Designing a minibinder for an AbiTii domain-containing protein

The surface to be covered on this bacterial AbiTii domain-containing protein is a set of strands bearing leucines, aromatic rings and polar side chains, bordered by loops and a glutamate-rich helix.

The target, possibly one domain of the full protein: MSAKLATKPSRALLRQLESMLDEVQTPECRHWLEQELEGYSLCSPLPWYRIIACRQRGHFLDLKTGKYLTCHINSQTLSQRDLAQIQFIYAREPAAHYLLQRNSGIEPWPEQLLEDYQEQLIPGHLCLQAWHEPVSSLREQLMEGIEHFISEYPKHAALQPQHGFKALRHQHWHI

The starting binder, a helical design of 72 residues: SREALYALARAHRLGFRYVQSGDEELYRRIVEILRRFSPEDLDFAQRIFELVAREWGVDLEEVRDLFREVRA

Structure prediction before any mutation:
Amino acid sequence: MSAKLATKPSRALLRQLESMLDEVQTPECRHWLEQELEGYSLCSPLPWYRIIACRQRGHFLDLKTGKYLTCHINSQTLSQRDLAQIQFIYAREPAAHYLLQRNSGIEPWPEQLLEDYQEQLIPGHLCLQAWHEPVSSLREQLMEGIEHFISEYPKHAALQPQHGFKALRHQHWHI
Amino acid sequence: SREALYALARAHRLGFRYVQSGDEELYRRIVEILRRFSPEDLDFAQRIFELVAREWGVDLEEVRDLFREVRA
């Protein structure tokens, strides 16, 4: 499928968010719309659809044979402090950044973290590069979450906008 | 040697950052690292870079151009 076809629903959703900002009456929903369009500050809590679990993968060199391998990394051997750096993607950029960009959300491990572990992840192997990647499509998860909030908000905004937005806003995050 | 393997790992990681950013400073650093390799180590390094390029969707000719410059 062409890249233009793949981003067509994303552009439609972004235009919908922009048009909603012009019409929204409740301060809570306006705040959510502003954060989705402009991004979330480091101090702002993230809605569930912006916290994405990651899997860990790497390129390994077998030191005896010189073979090059791509492997899953078992991160259970890492300390909790080290895991916190790679376990999740915290998506704080404007929605357009994630909905229109083509990258998969793959990010390399911090260099110091890799150097601390690069001989320990697979016996007899040197880890040349490690990265974390989302276990689900970043774009699809954001679209699904944003579409859910939109579908709930207009119904509650028309009747009792404060209660509807509060319910969506206080939805518990279980990661 | 182990030092060459760690230098290879560093060059590989710089290549990943270069592909994402286009930062020409990273490219120069990769060249500097690789120029210290023996011819045998360069042949091995090139095989690894080509395998990685296929996985990351990088044009193999760019990898070959890099190693031509290193050997020049």

All structures and binding effects here are computed estimates, which only experiments could confirm. Each round makes substitutions in the running best, initially the starting design, which the model cannot place reliably on the target. Residues belong to the binder unless marked as the target's.

Problem: What does W56->L do in helix 3? Without a reliable placement, the tryptophan's contacts are unknown.

Solution: The variant scores level with the start. It still has no settled position, and the substitution is dropped.

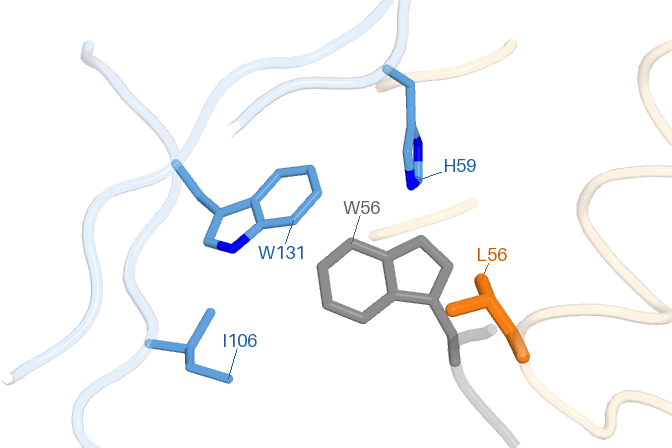
W56->L near target H59, I106 and W131, with the old side chain gray, the new one orange and target residues blue. Throughout, dashed lines are the polar contacts of just the one model drawn; only those that persist from model to model count as bonds in the text.

Problem: What about F44->K/I48->W, which puts a charge and a larger ring on helix 3?

Solution: Predicted binding hardly changes, and the placement stays uncertain. Neither substitution is kept.

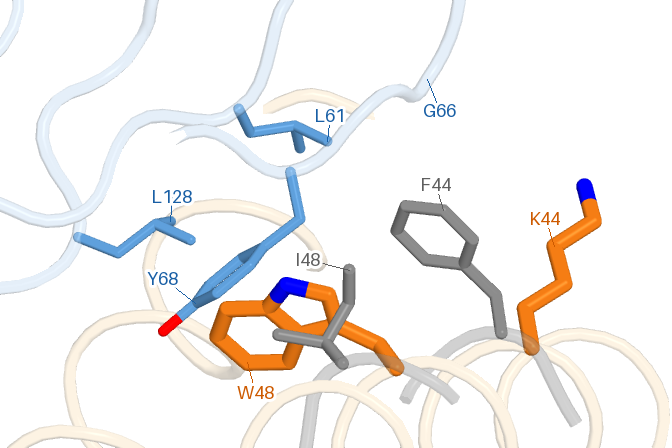
F44->K/I48->W near target L61, G66, Y68 and L128.

Problem: How does A9->F/W56->L fare, adding bulk to helix 1 while trimming helix 3?

Solution: It scores below the start and is discarded. W56->L alone was neutral, which points to F9, though there are no dependable contacts to explain why.

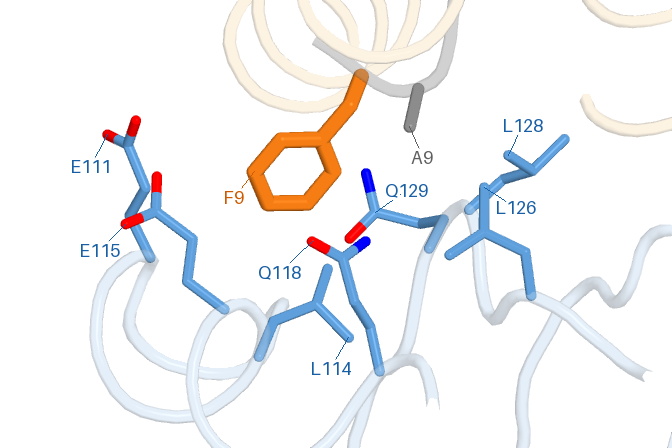
A9->F near target L114, Q118, L126 and L128.

Problem: What happens when R13->Y/Q20->W makes two polar positions on helix 1 aromatic?

Solution: By the model, binding is about as likely as before. The placement remains unresolved, and the start stays the running best.

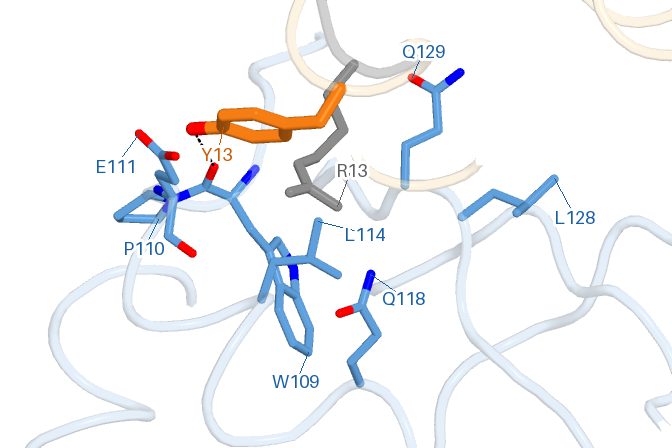
R13->Y near target E111, L114 and Q129.

Problem: What comes of F44->L/W56->Y, which shrinks two aromatic side chains on helix 3?

Solution: This round also ties with the start and yields no trustworthy placement. The pair is set aside.

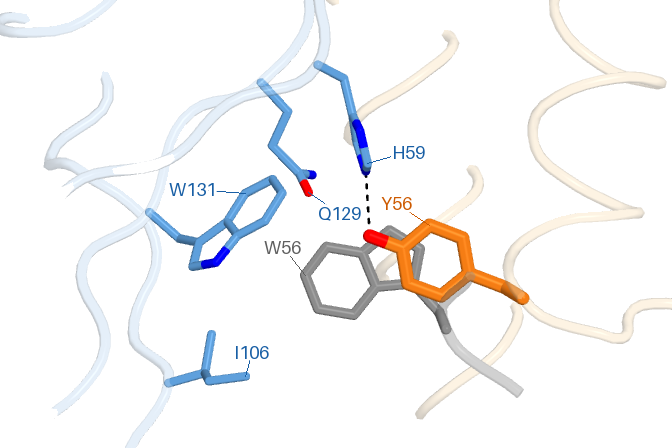
W56->Y near target H59, I106, Q129 and W131.

Problem: Does removing a hydroxyl from helix 1 with Y6->F matter?

Solution: The variant scores about the same, and its position on the target is still unclear. Y6 stays.

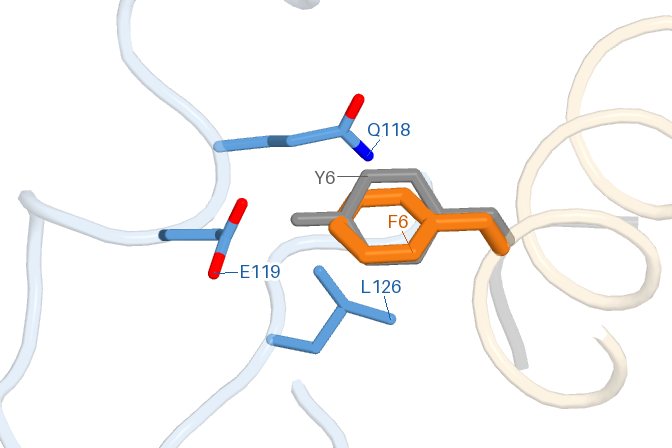
Y6->F near target Q118, E119 and L126.

Problem: What does Q20->R/L51->A do, adding a positive charge to helix 1 and shortening a side chain on helix 3?

Solution: It scores above the start and becomes the running best, now with a confident placement. R20 forms a salt bridge with target E107 and a hydrogen bond to the backbone of target I106, while A51 rests against target Y68. Arginine may anchor the loop and alanine may make room for the ring, but their contributions cannot be separated.

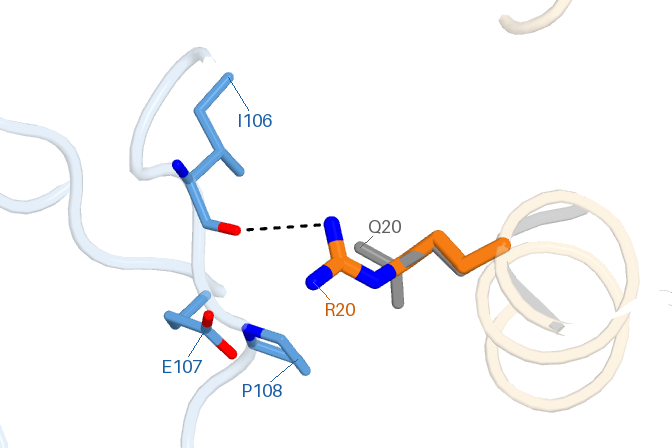
Q20->R near target I106, E107 and P108.

Problem: R2 forms a salt bridge with target E119, and E55 hydrogen-bonds to target H59, Y68 and T70. What follows from R2->A/E55->R?

Solution: The variant is far less likely to bind, by the model, and is rejected. It can no longer be placed reliably, plausibly because polar anchors on two helices are disturbed together.

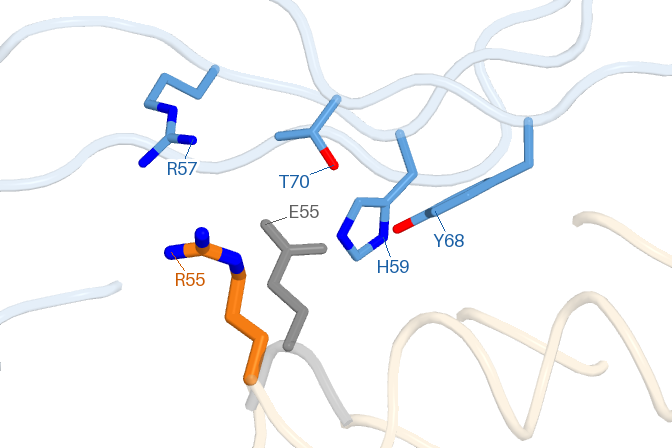
E55->R, overlaid on the earlier design's pose, near target R57, H59, Y68 and T70.

Problem: V52, on helix 3, lies against target H59 and Y68. How does the longer side chain of V52->M fare?

Solution: It is predicted to boost binding greatly and is carried forward. M52 only grazes target Y68. Elsewhere, H12 gains a hydrogen bond to target Y68, while E55 loses its hydrogen bonds to target H59 and Y68. These contacts do not explain so large a gain.

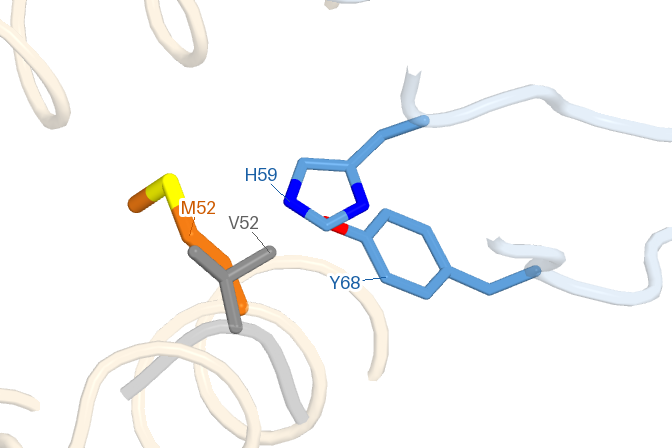
V52->M near target H59 and Y68.

Problem: R13 lies along target E111, L114 and Q129, forming a salt bridge with the glutamate, while M52 brushes target Y68. What does R13->Q/M52->L do?

Solution: It scores far below the running best and is dropped. Q13 keeps those neighbors and hydrogen-bonds to the backbone of target W109, but loses the salt bridge. L52 meets target H59, and H12 loses contacts with the target strands. The missing charge, the branched leucine or both could be responsible.

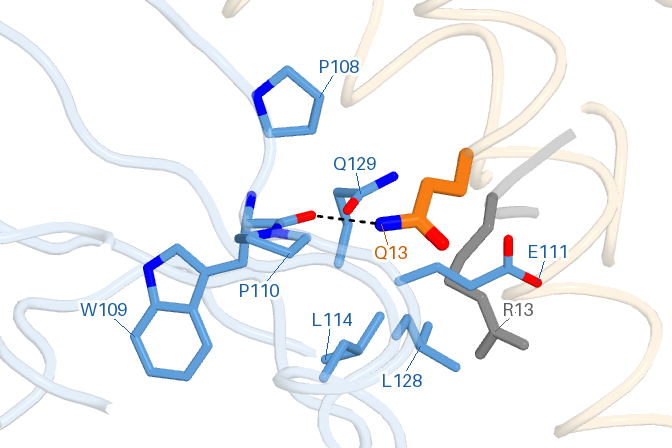
R13->Q near target W109, E111, L114 and Q129.

Problem: On helix 1, H12 touches target H59, Y68 and L128 and hydrogen-bonds to the tyrosine, while S21 has no steady partner. What about H12->V/S21->T?

Solution: The pair is more likely to bind, by the model, and both are kept. V12 touches only target L128, and T21 makes no lasting contact. M52 now settles against target H59, Y68 and L128, suggesting that the smaller valine leaves it room, although neither substitution is tested alone.

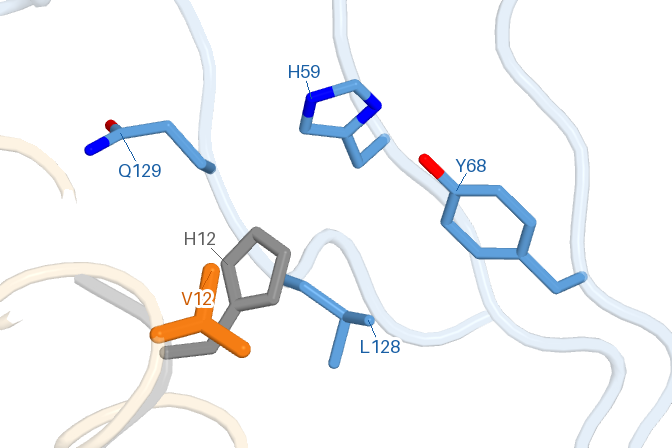
H12->V near target H59, Y68, L128 and Q129.

Problem: Y6 now sits against target Q118, E119 and L126, hydrogen-bonding to the glutamate. What does Y6->F do in this setting?

Solution: Predicted binding is essentially unchanged, so Y6 remains. Phenylalanine keeps the same neighbors without the hydrogen bond, which suggests the hydroxyl adds little.

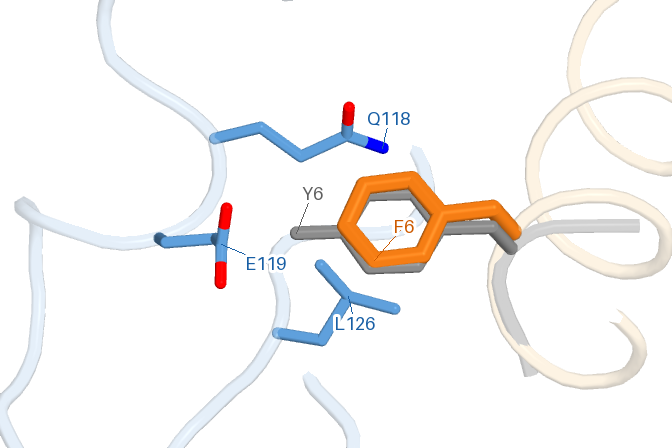
Y6->F beside target Q118, E119 and L126.

Problem: A9 touches target L128, while W56 contacts target H59, I106 and W131 and hydrogen-bonds to the histidine. How does A9->S/W56->M compare?

Solution: It scores level with the running best and is not adopted. S9 adds hydrogen bonds to target Q118 and the backbone of target L128, whereas M56 only skims target H59. A gain may offset a loss, or both changes may matter little.

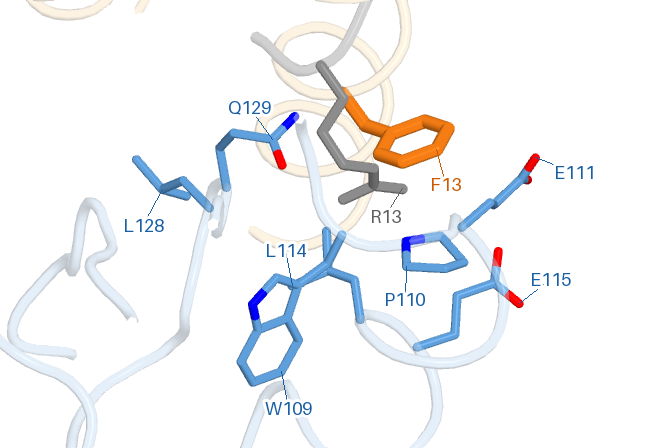
R13->F near target E111, L114, E115 and Q129.

The variant with that R13->F substitution belongs one round earlier than A9->S/W56->M, and is made from the same running best.

Problem: R13 pairs with target E111, and M52 nestles against target H59, Y68 and L128. What is the effect of R13->F/M52->L?

Solution: It is predicted to diminish binding sharply and is discarded. F13 still touches target E111 and L114 but loses the salt bridge and target Q129, while L52 misses target L128. R10 gains salt bridges to target E111 and E115, apparently too little to compensate. Either substitution could carry the cost.

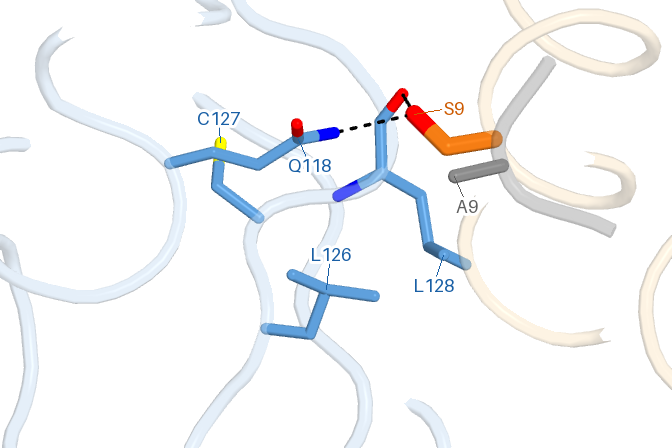
A9->S near target Q118, L126, C127 and L128.

Problem: V12 and M52 both touch target L128, and M52 also reaches target H59 and Y68. What happens with V12->T/M52->A?

Solution: The variant scores far below the running best and is rejected. T12 hydrogen-bonds to target Q129 and the backbone of target L128, but A52 scarcely reaches target H59, and E55 loses its hold on target Y68 and T70. The new polar bonds probably cannot replace the lost nonpolar packing.

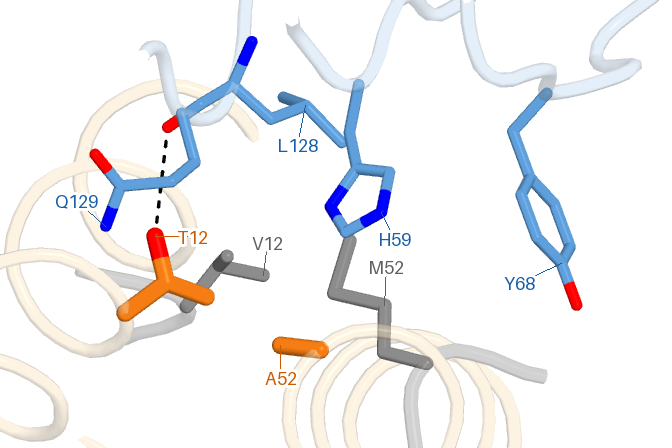
V12->T/M52->A near target H59, Y68, L128 and Q129.

Problem: R13 holds its salt bridge to target E111, and E55 hydrogen-bonds to target Y68 and T70. What if R13->W/E55->Y makes both aromatic?

Solution: By the model, binding becomes much less likely, and the running best stands. W13 trades the salt bridge for a hydrogen bond to the backbone of target W109. Y55 leans on target T70 without hydrogen bonding, and M52 loses target Y68 and L128. The bulky rings may both remove polar links and unsettle nearby packing.

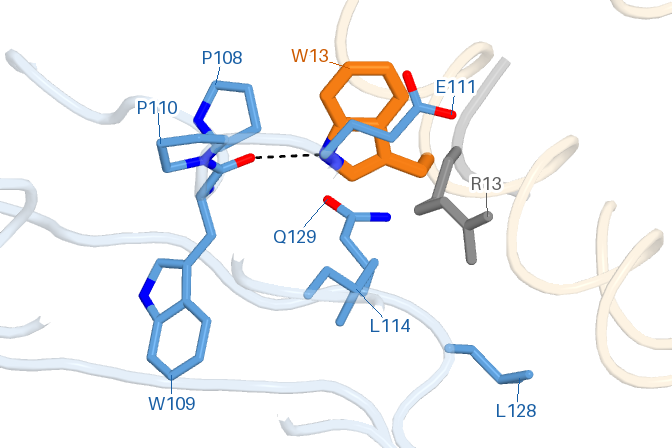
R13->W near target W109, E111, L114 and Q129.

The overall best carries H12->V/Q20->R/S21->T/L51->A/V52->M and scores far above the start, with a confidently predicted interface.

Its sequence: SREALYALARAVRLGFRYVRTGDEELYRRIVEILRRFSPEDLDFAQRIFEAMAREWGVDLEEVRDLFREVRA

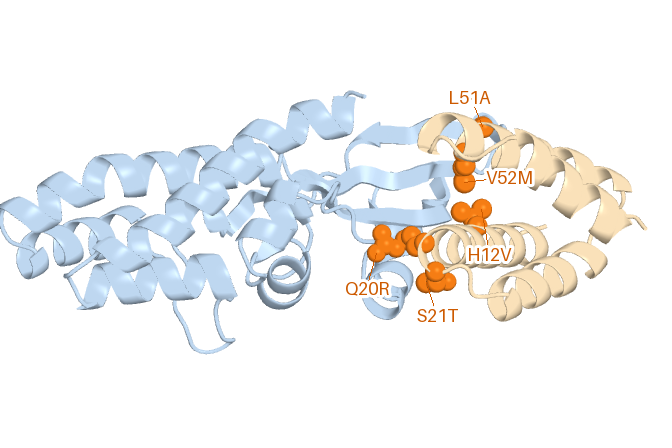
The final complex, with the target pale blue, the binder pale orange and side chains that differ from the start as orange spheres.

For this target, the predictions favor a binder with positive charges facing the glutamates and nonpolar side chains over the strands. On helix 1, R2, R13 and R20 pair with target E119, E111 and E107, respectively. Small A9 and V12 cover target L128, F16 meets target P108 and Q129, and position 6 accepts tyrosine or phenylalanine.

On helix 3, F44 covers target L61, while I48 and A51 lie against target Y68. The clearest single preference is for flexible methionine over valine at position 52. E55 supplies hydrogen bonds to target Y68 and T70, and W56 spans target H59, I106 and W131, though methionine is tolerated there alongside S9.

The predictions argue against replacing R13 with a neutral or aromatic residue, shortening M52 to leucine or alanine, giving up the charges of R2 and E55, and putting a large ring at position 9. Each of these warnings comes from paired substitutions, so the individual costs remain uncertain.